Designing a minibinder against a Providencia antirestriction protein

The target is an antirestriction protein from Providencia, or possibly one domain of it. The binding site is a mostly helical surface that mixes nonpolar and aromatic side chains with charged ones.

Target sequence: MITSPNGFMDDVSAQEAGIIVTLMMLSHFSFVTYEKGHEAECERISAYFHQLRDFIFTLPTGSQTKILNAID

The starting binder has 92 residues: SDIASSIIAIAPSSPKDSGSRRKAYKKYLRKRRPSDSRRSKSVSSPSRRPQLIKIMSDIVSELKTLLKKHPDPPFEGFKRFLPIIEELIKQQ

Predicted structure:
């Protein structure tokens, strides 16, 4: 869990940070497209969310834990 | 700290879009098509960094397209965060 304004960047690599930020953006866009009824776009965004999430499982376990905790 | 502040600012702030609905949707999104299905069936090949860059670049392109189609406030408010993601891609 991020515990300070800089905690997000203190304990993560550039790779981990990129994935975290991108997943958070995808989550927000998926929600907004869902709320607005843009079903095809919601499905595309959600598919990208899952594609990037699947990539997480190819990383070392420590990176997986950091990323999944950050987006929870 | 600019990146951390920008991430915090992404969250919807409308009282009508209460945190409960957004939180429930995010939980649904994370659980829908869980990783136990087939998305990670093959252990990935050694080319993880180029694969990640391609995935993130494709996502940025999609988000740019979405923002061009939808100039309304919820979408427009997110466009400032695309350069942050692009910079993170360059740092890969």

The binder's second helix lies near target Phe31 and Phe49, its third runs from target Phe55 past Tyr48 to Glu41, and its fourth follows target Val32, Met25 and Val21. All structures and binding effects here come from computer predictions, not experiments. Each round makes one mutation in the baseline, the leading design at that point.

What does S40K do in the loop between the binder's second and third helices? It is predicted to leave binding about the same. Neither serine nor lysine holds a lasting contact with the target, so the new charge apparently has no partner. A salt bridge appears between binder Arg32 and target Glu43 without evident benefit, and the starting design remains the baseline.

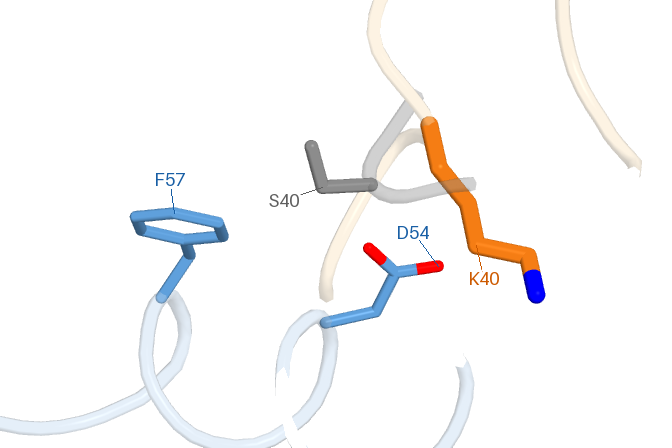
S40K is shown near target Asp54 and Phe57, with the old side chain in gray, the new one in orange and target residues in blue. Throughout, dashed lines are the polar contacts of just the one model drawn; only those that persist from model to model count as bonds in the text.

How does the charge reversal R30E fare in the second helix? It comes out level in the prediction. Arg30 lies against target Phe49 and forms a salt bridge with target Asp72. Glutamate loses that bridge but keeps the Phe49 contact and a backbone hydrogen bond to target Arg53, while binder Lys26 gains a hydrogen bond to the backbone of target Ile71. The bridge seems dispensable or compensated, and the baseline keeps Arg30.

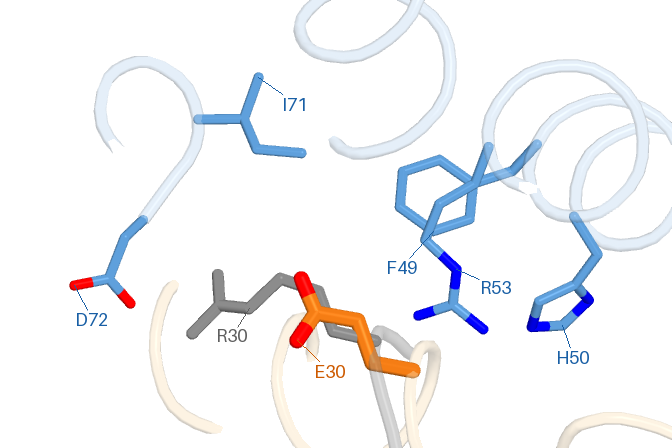
R30E is shown with target Phe49, His50, Arg53, Ile71 and Asp72.

What happens with S44L, in the loop before the third helix? By the model, binding is neither more nor less likely. Serine only grazes target Thr58, and leucine does the same. A nonpolar side chain generally pays off when it is buried, which does not appear to happen here, and the mutation is set aside.

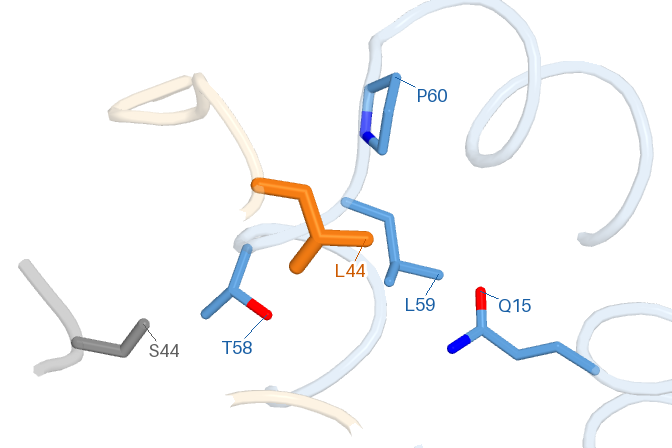
S44L is shown with target Gln15, Thr58, Leu59 and Pro60, the old binder overlaid on the new pose.

What about S44T at the same position? Again, predicted binding is essentially unchanged. Threonine keeps a hydroxyl and adds a methyl group, but loses even the faint touch on target Thr58. Together, the two substitutions suggest that this position contributes little, and Ser44 stays.

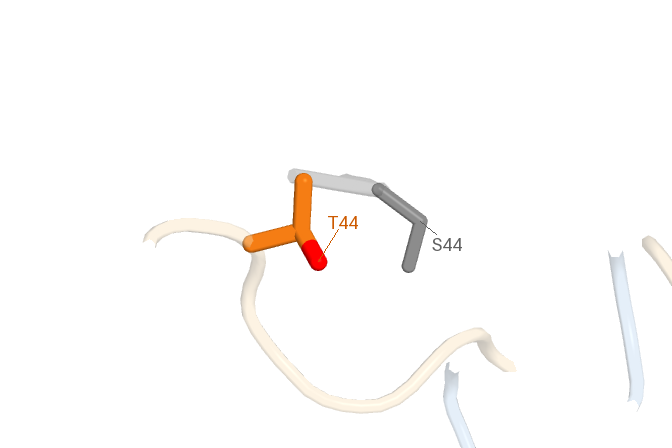
S44T is shown with the old binder overlaid on the new pose and no target residue near enough to draw.

How does Q92I, at the binder's last residue, affect the complex? It is predicted to improve binding. Glutamine hydrogen-bonds to the backbone of target Ala14 and rests against target Gln15. Isoleucine gives up the hydrogen bond and keeps the Gln15 contact. An exposed hydrogen bond competes with water, so nonpolar contact may be worth more at this edge. Distant shifts could also contribute, as binder Ile3 meets target Tyr34 and binder Arg33 meets target His50. Q92I enters the baseline.

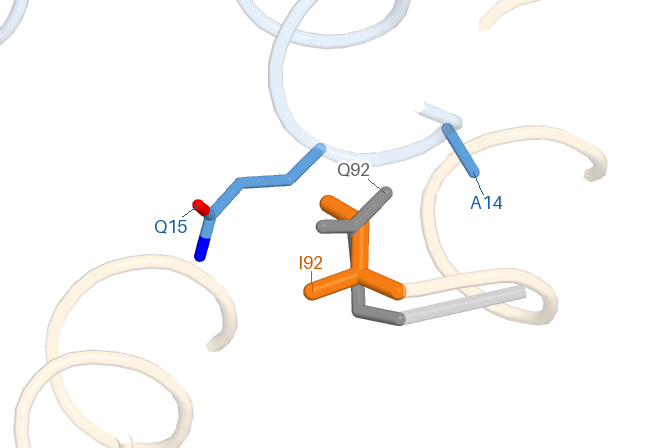
Q92I is shown with target Ala14 and Gln15.

What follows from S35H, in the loop after the second helix? The design is expected to bind about as well as the baseline. Serine touches target Phe57, and histidine keeps that contact while adding a hydrogen bond to target Asp54. The added bond may do little more than replace bonds to water, and the mutation is not kept.

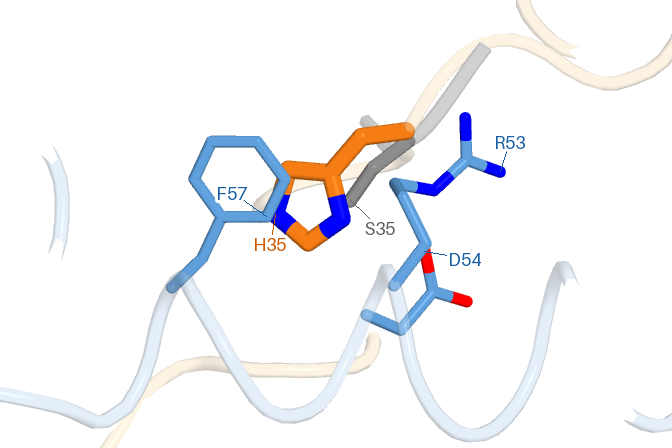
S35H is shown with target Arg53, Asp54 and Phe57.

Where does L66I, late in the third helix, leave the design? It ties with the baseline in the prediction. Leucine sits among target Phe29, Thr33, Glu41 and Ile45, and isoleucine reaches all of these except Thr33. The site seems to tolerate a differently branched nonpolar side chain of the same size, and the baseline is unchanged.

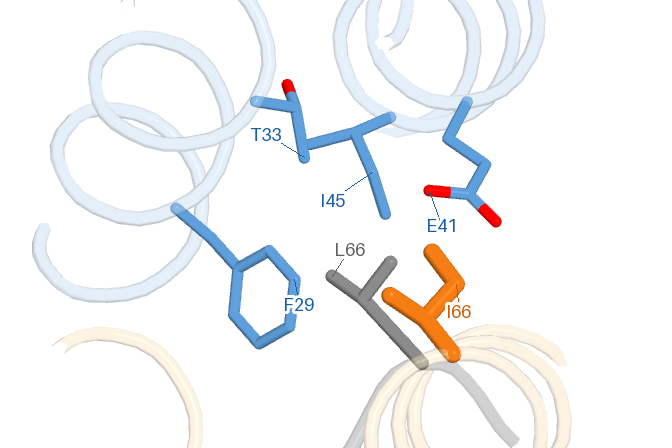
L66I is shown with target Phe29, Thr33, Glu41 and Ile45.

What is the effect of E62P, within the third helix? It is predicted to impair binding. Glutamate forms a salt bridge with target Arg44 and leans on target Tyr48, whereas proline keeps only the Tyr48 contact. Proline also lacks the backbone NH that a helix needs, and nearby binder Asp58 and Ile59 lose touch with target Tyr48 and Leu52, respectively. The lost bridge, a distorted helix or both could be responsible. Glu62 is retained.

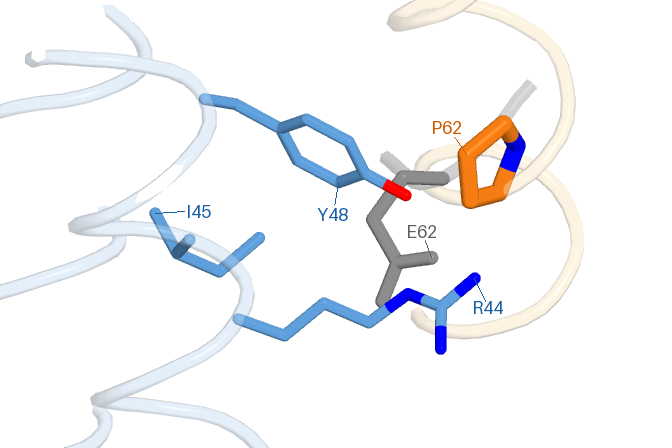
E62P is shown with target Arg44, Ile45 and Tyr48.

How does S35Q compare with the baseline? The model finds no real difference in binding. Glutamine loses serine's contact with target Phe57 and settles on no other partner. Since histidine adds an interaction here and glutamine removes one, both with little effect, this loop position probably carries little weight. Ser35 stays.

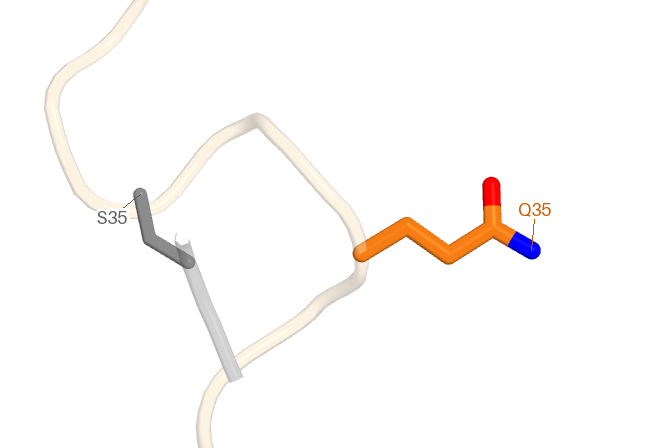
S35Q is shown with the old binder overlaid on the new pose and no target residue within drawing range.

What does L66F do in the third helix? It yields a design expected to be a stronger binder. Phenylalanine keeps leucine's contacts with target Phe29 and Glu41, gives up Thr33 and Ile45, and reaches His38 in a target loop. A broad, flat ring plausibly suits the space by the rings of Phe29 and His38, which would explain why isoleucine offers no such gain. L66F joins Q92I in the baseline.

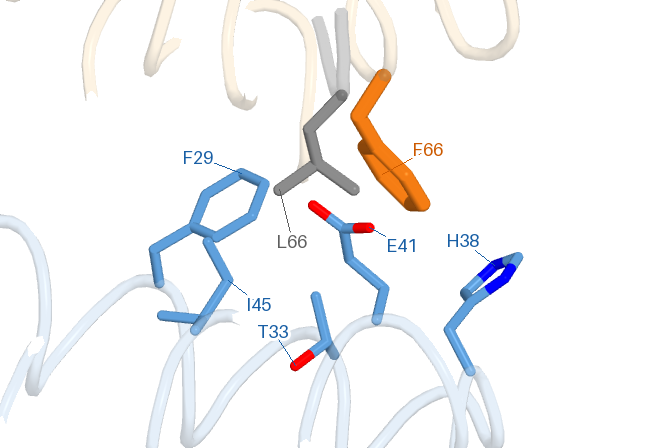
L66F is shown with target Phe29, Thr33, His38, Glu41 and Ile45.

How does the fourth helix take F81E? The mutant is less likely to bind, by the model. Both side chains touch target Met25, so the difference probably lies in their chemistry. Phenylalanine offers methionine a nonpolar face, while glutamate brings a charge that is costly to shield from water and finds no partner on the target. The baseline keeps Phe81.

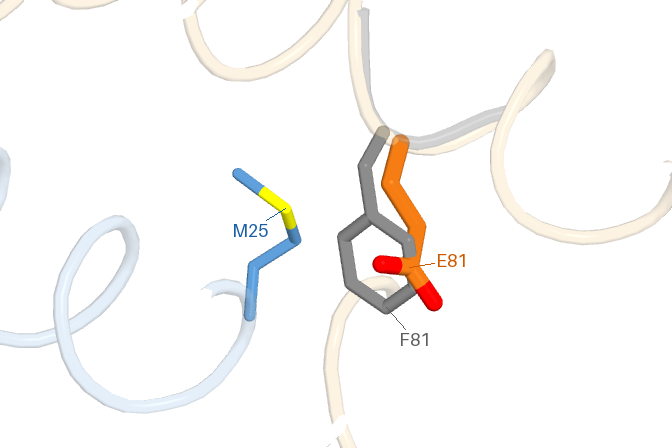
F81E is shown with target Met25.

What comes of F75Y, near the start of the fourth helix? It comes out behind in the prediction. Phenylalanine nestles among target Phe29, Val32, Thr33, Lys36 and His38. Tyrosine keeps all these neighbors and adds a hydrogen bond to His38, so the local contacts do not explain the decline. The hydroxyl may crowd the site or be costly to bury, and farther away binder Asp58 loses contact with target Tyr48. Phe75 stays.

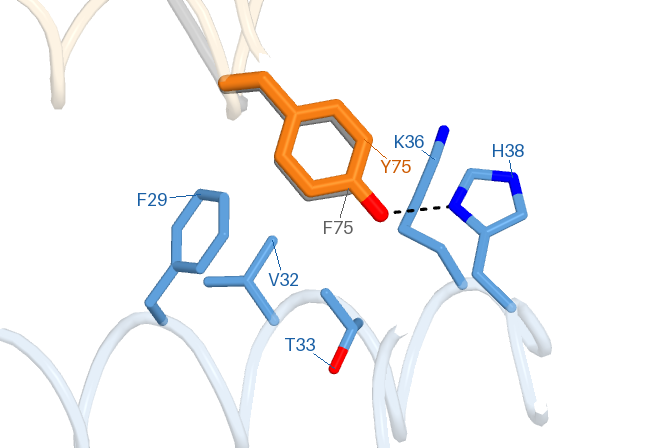
F75Y is shown with target Phe29, Val32, Thr33, Lys36 and His38.

And P74K, one residue earlier? Predicted binding holds steady. Proline touches target Val32 and Lys36, while lysine keeps the Lys36 contact and trades Val32 for a salt bridge with target Glu35. Elsewhere, binder Tyr25 loses its hydrogen bond to target Ser30 and its contact with target Tyr34. Gains and losses may cancel, and the mutation is not carried forward.

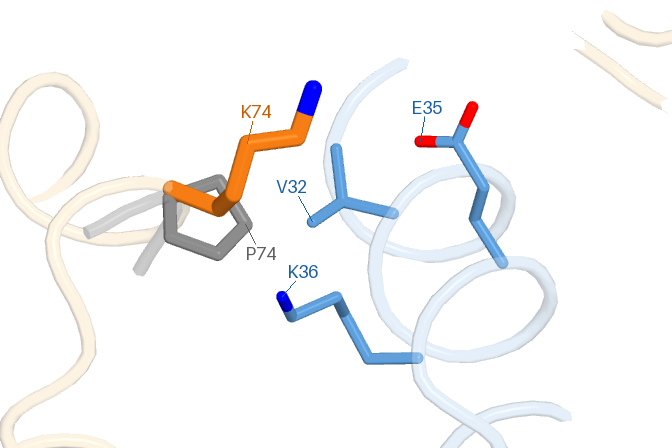
P74K is shown with target Val32, Glu35 and Lys36.

What does F81M make of the fourth helix's interface? It finishes even with the baseline in the prediction. Methionine lies against target Met25 just as phenylalanine does, and no other contacts change. Set beside the glutamate result, this suggests that the position needs nonpolar character but not necessarily a ring. Phe81 remains.

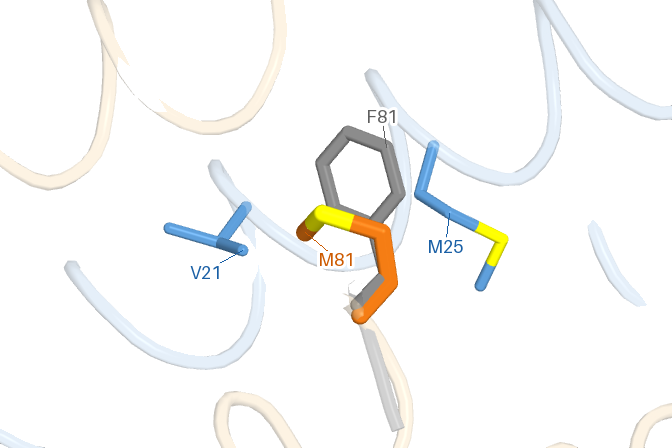
F81M is shown with target Val21 and Met25.

How does D58W, midway along the third helix, turn out? The design is expected to be a much weaker binder. Aspartate touches target Tyr48, and tryptophan touches both Tyr48 and Gln51. Meanwhile binder Ile55 loses its own contact with Gln51, and binder Arg22 parts from target His28. The bulky ring may displace its neighbors and shift the fit, though the contacts alone do not account for so large a drop. Asp58 stays.

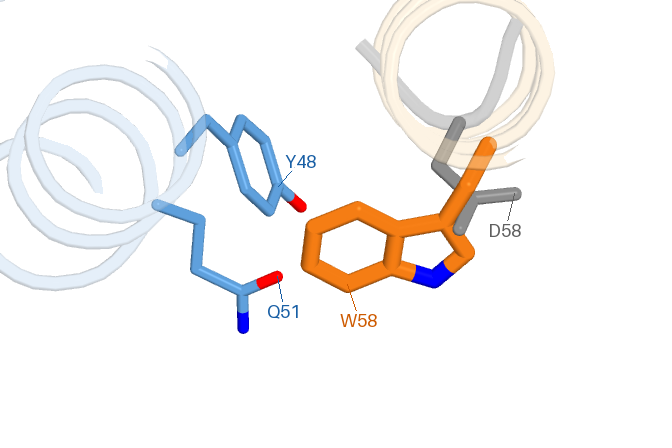
D58W is shown with target Tyr48 and Gln51.

What is the result of F78V in the fourth helix? It is predicted to impair binding severely. Phenylalanine spans target Met25, His28, Phe29 and Val32, but the shorter valine reaches only Met25 and Phe29. Binder Arg22 also loses His28, and binder Pro74 loses Val32. Removing the ring probably leaves a gap that loosens the surrounding fit, so Phe78 is retained.

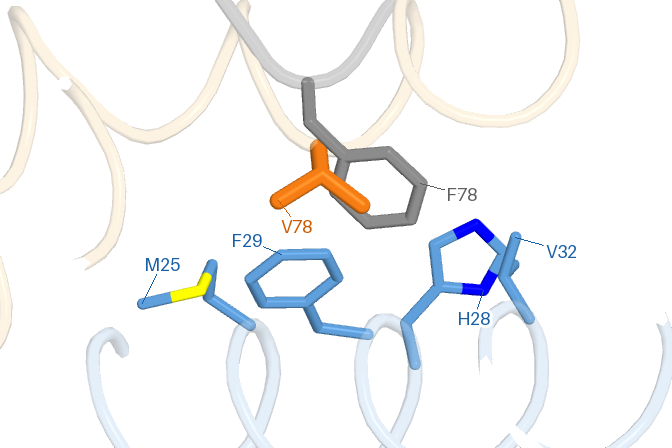
F78V is shown with target Met25, His28, Phe29 and Val32.

The best design overall carries Q92I+L66F. It comes out far ahead of the starting design in the prediction, and its interface is modelled with confidence.

Final sequence: SDIASSIIAIAPSSPKDSGSRRKAYKKYLRKRRPSDSRRSKSVSSPSRRPQLIKIMSDIVSELKTFLKKHPDPPFEGFKRFLPIIEELIKQI

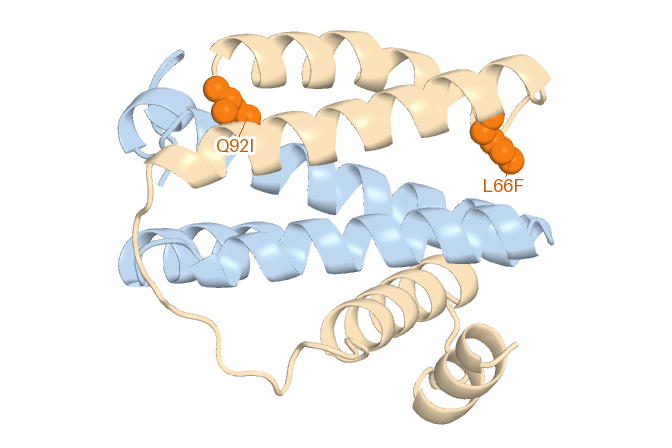
The whole final complex is shown with the target in pale blue, the binder in pale orange and the side chains changed by Q92I+L66F as orange spheres.

The predictions favor a binder that covers the target surface around Met25, His28, Phe29, Val32 and His38 with well-fitted nonpolar side chains. Phenylalanine is the preferred residue among those tried at binder positions 66, 75 and 78, while position 81 accepts phenylalanine or methionine. Isoleucine is favored over glutamine at position 92, beside target Ala14 and Gln15. Facing target Tyr48, the model supports keeping the small Asp58 and the helix-compatible Glu62, which pairs with target Arg44. Binder Tyr25, Leu29, Leu52, Ile55, Ile59 and Leu63 also line the interface, but their importance is untested.

The changes to avoid, by the model, are a negative charge against target Met25, a small side chain at binder position 78, a hydroxyl on the ring at 75, tryptophan's bulk at 58 and proline at 62. The substitutions tried at binder positions 30, 35, 40, 44 and 74 make little predicted difference. Across this site, the predictions favor close nonpolar fit more than an extra hydrogen bond or salt bridge.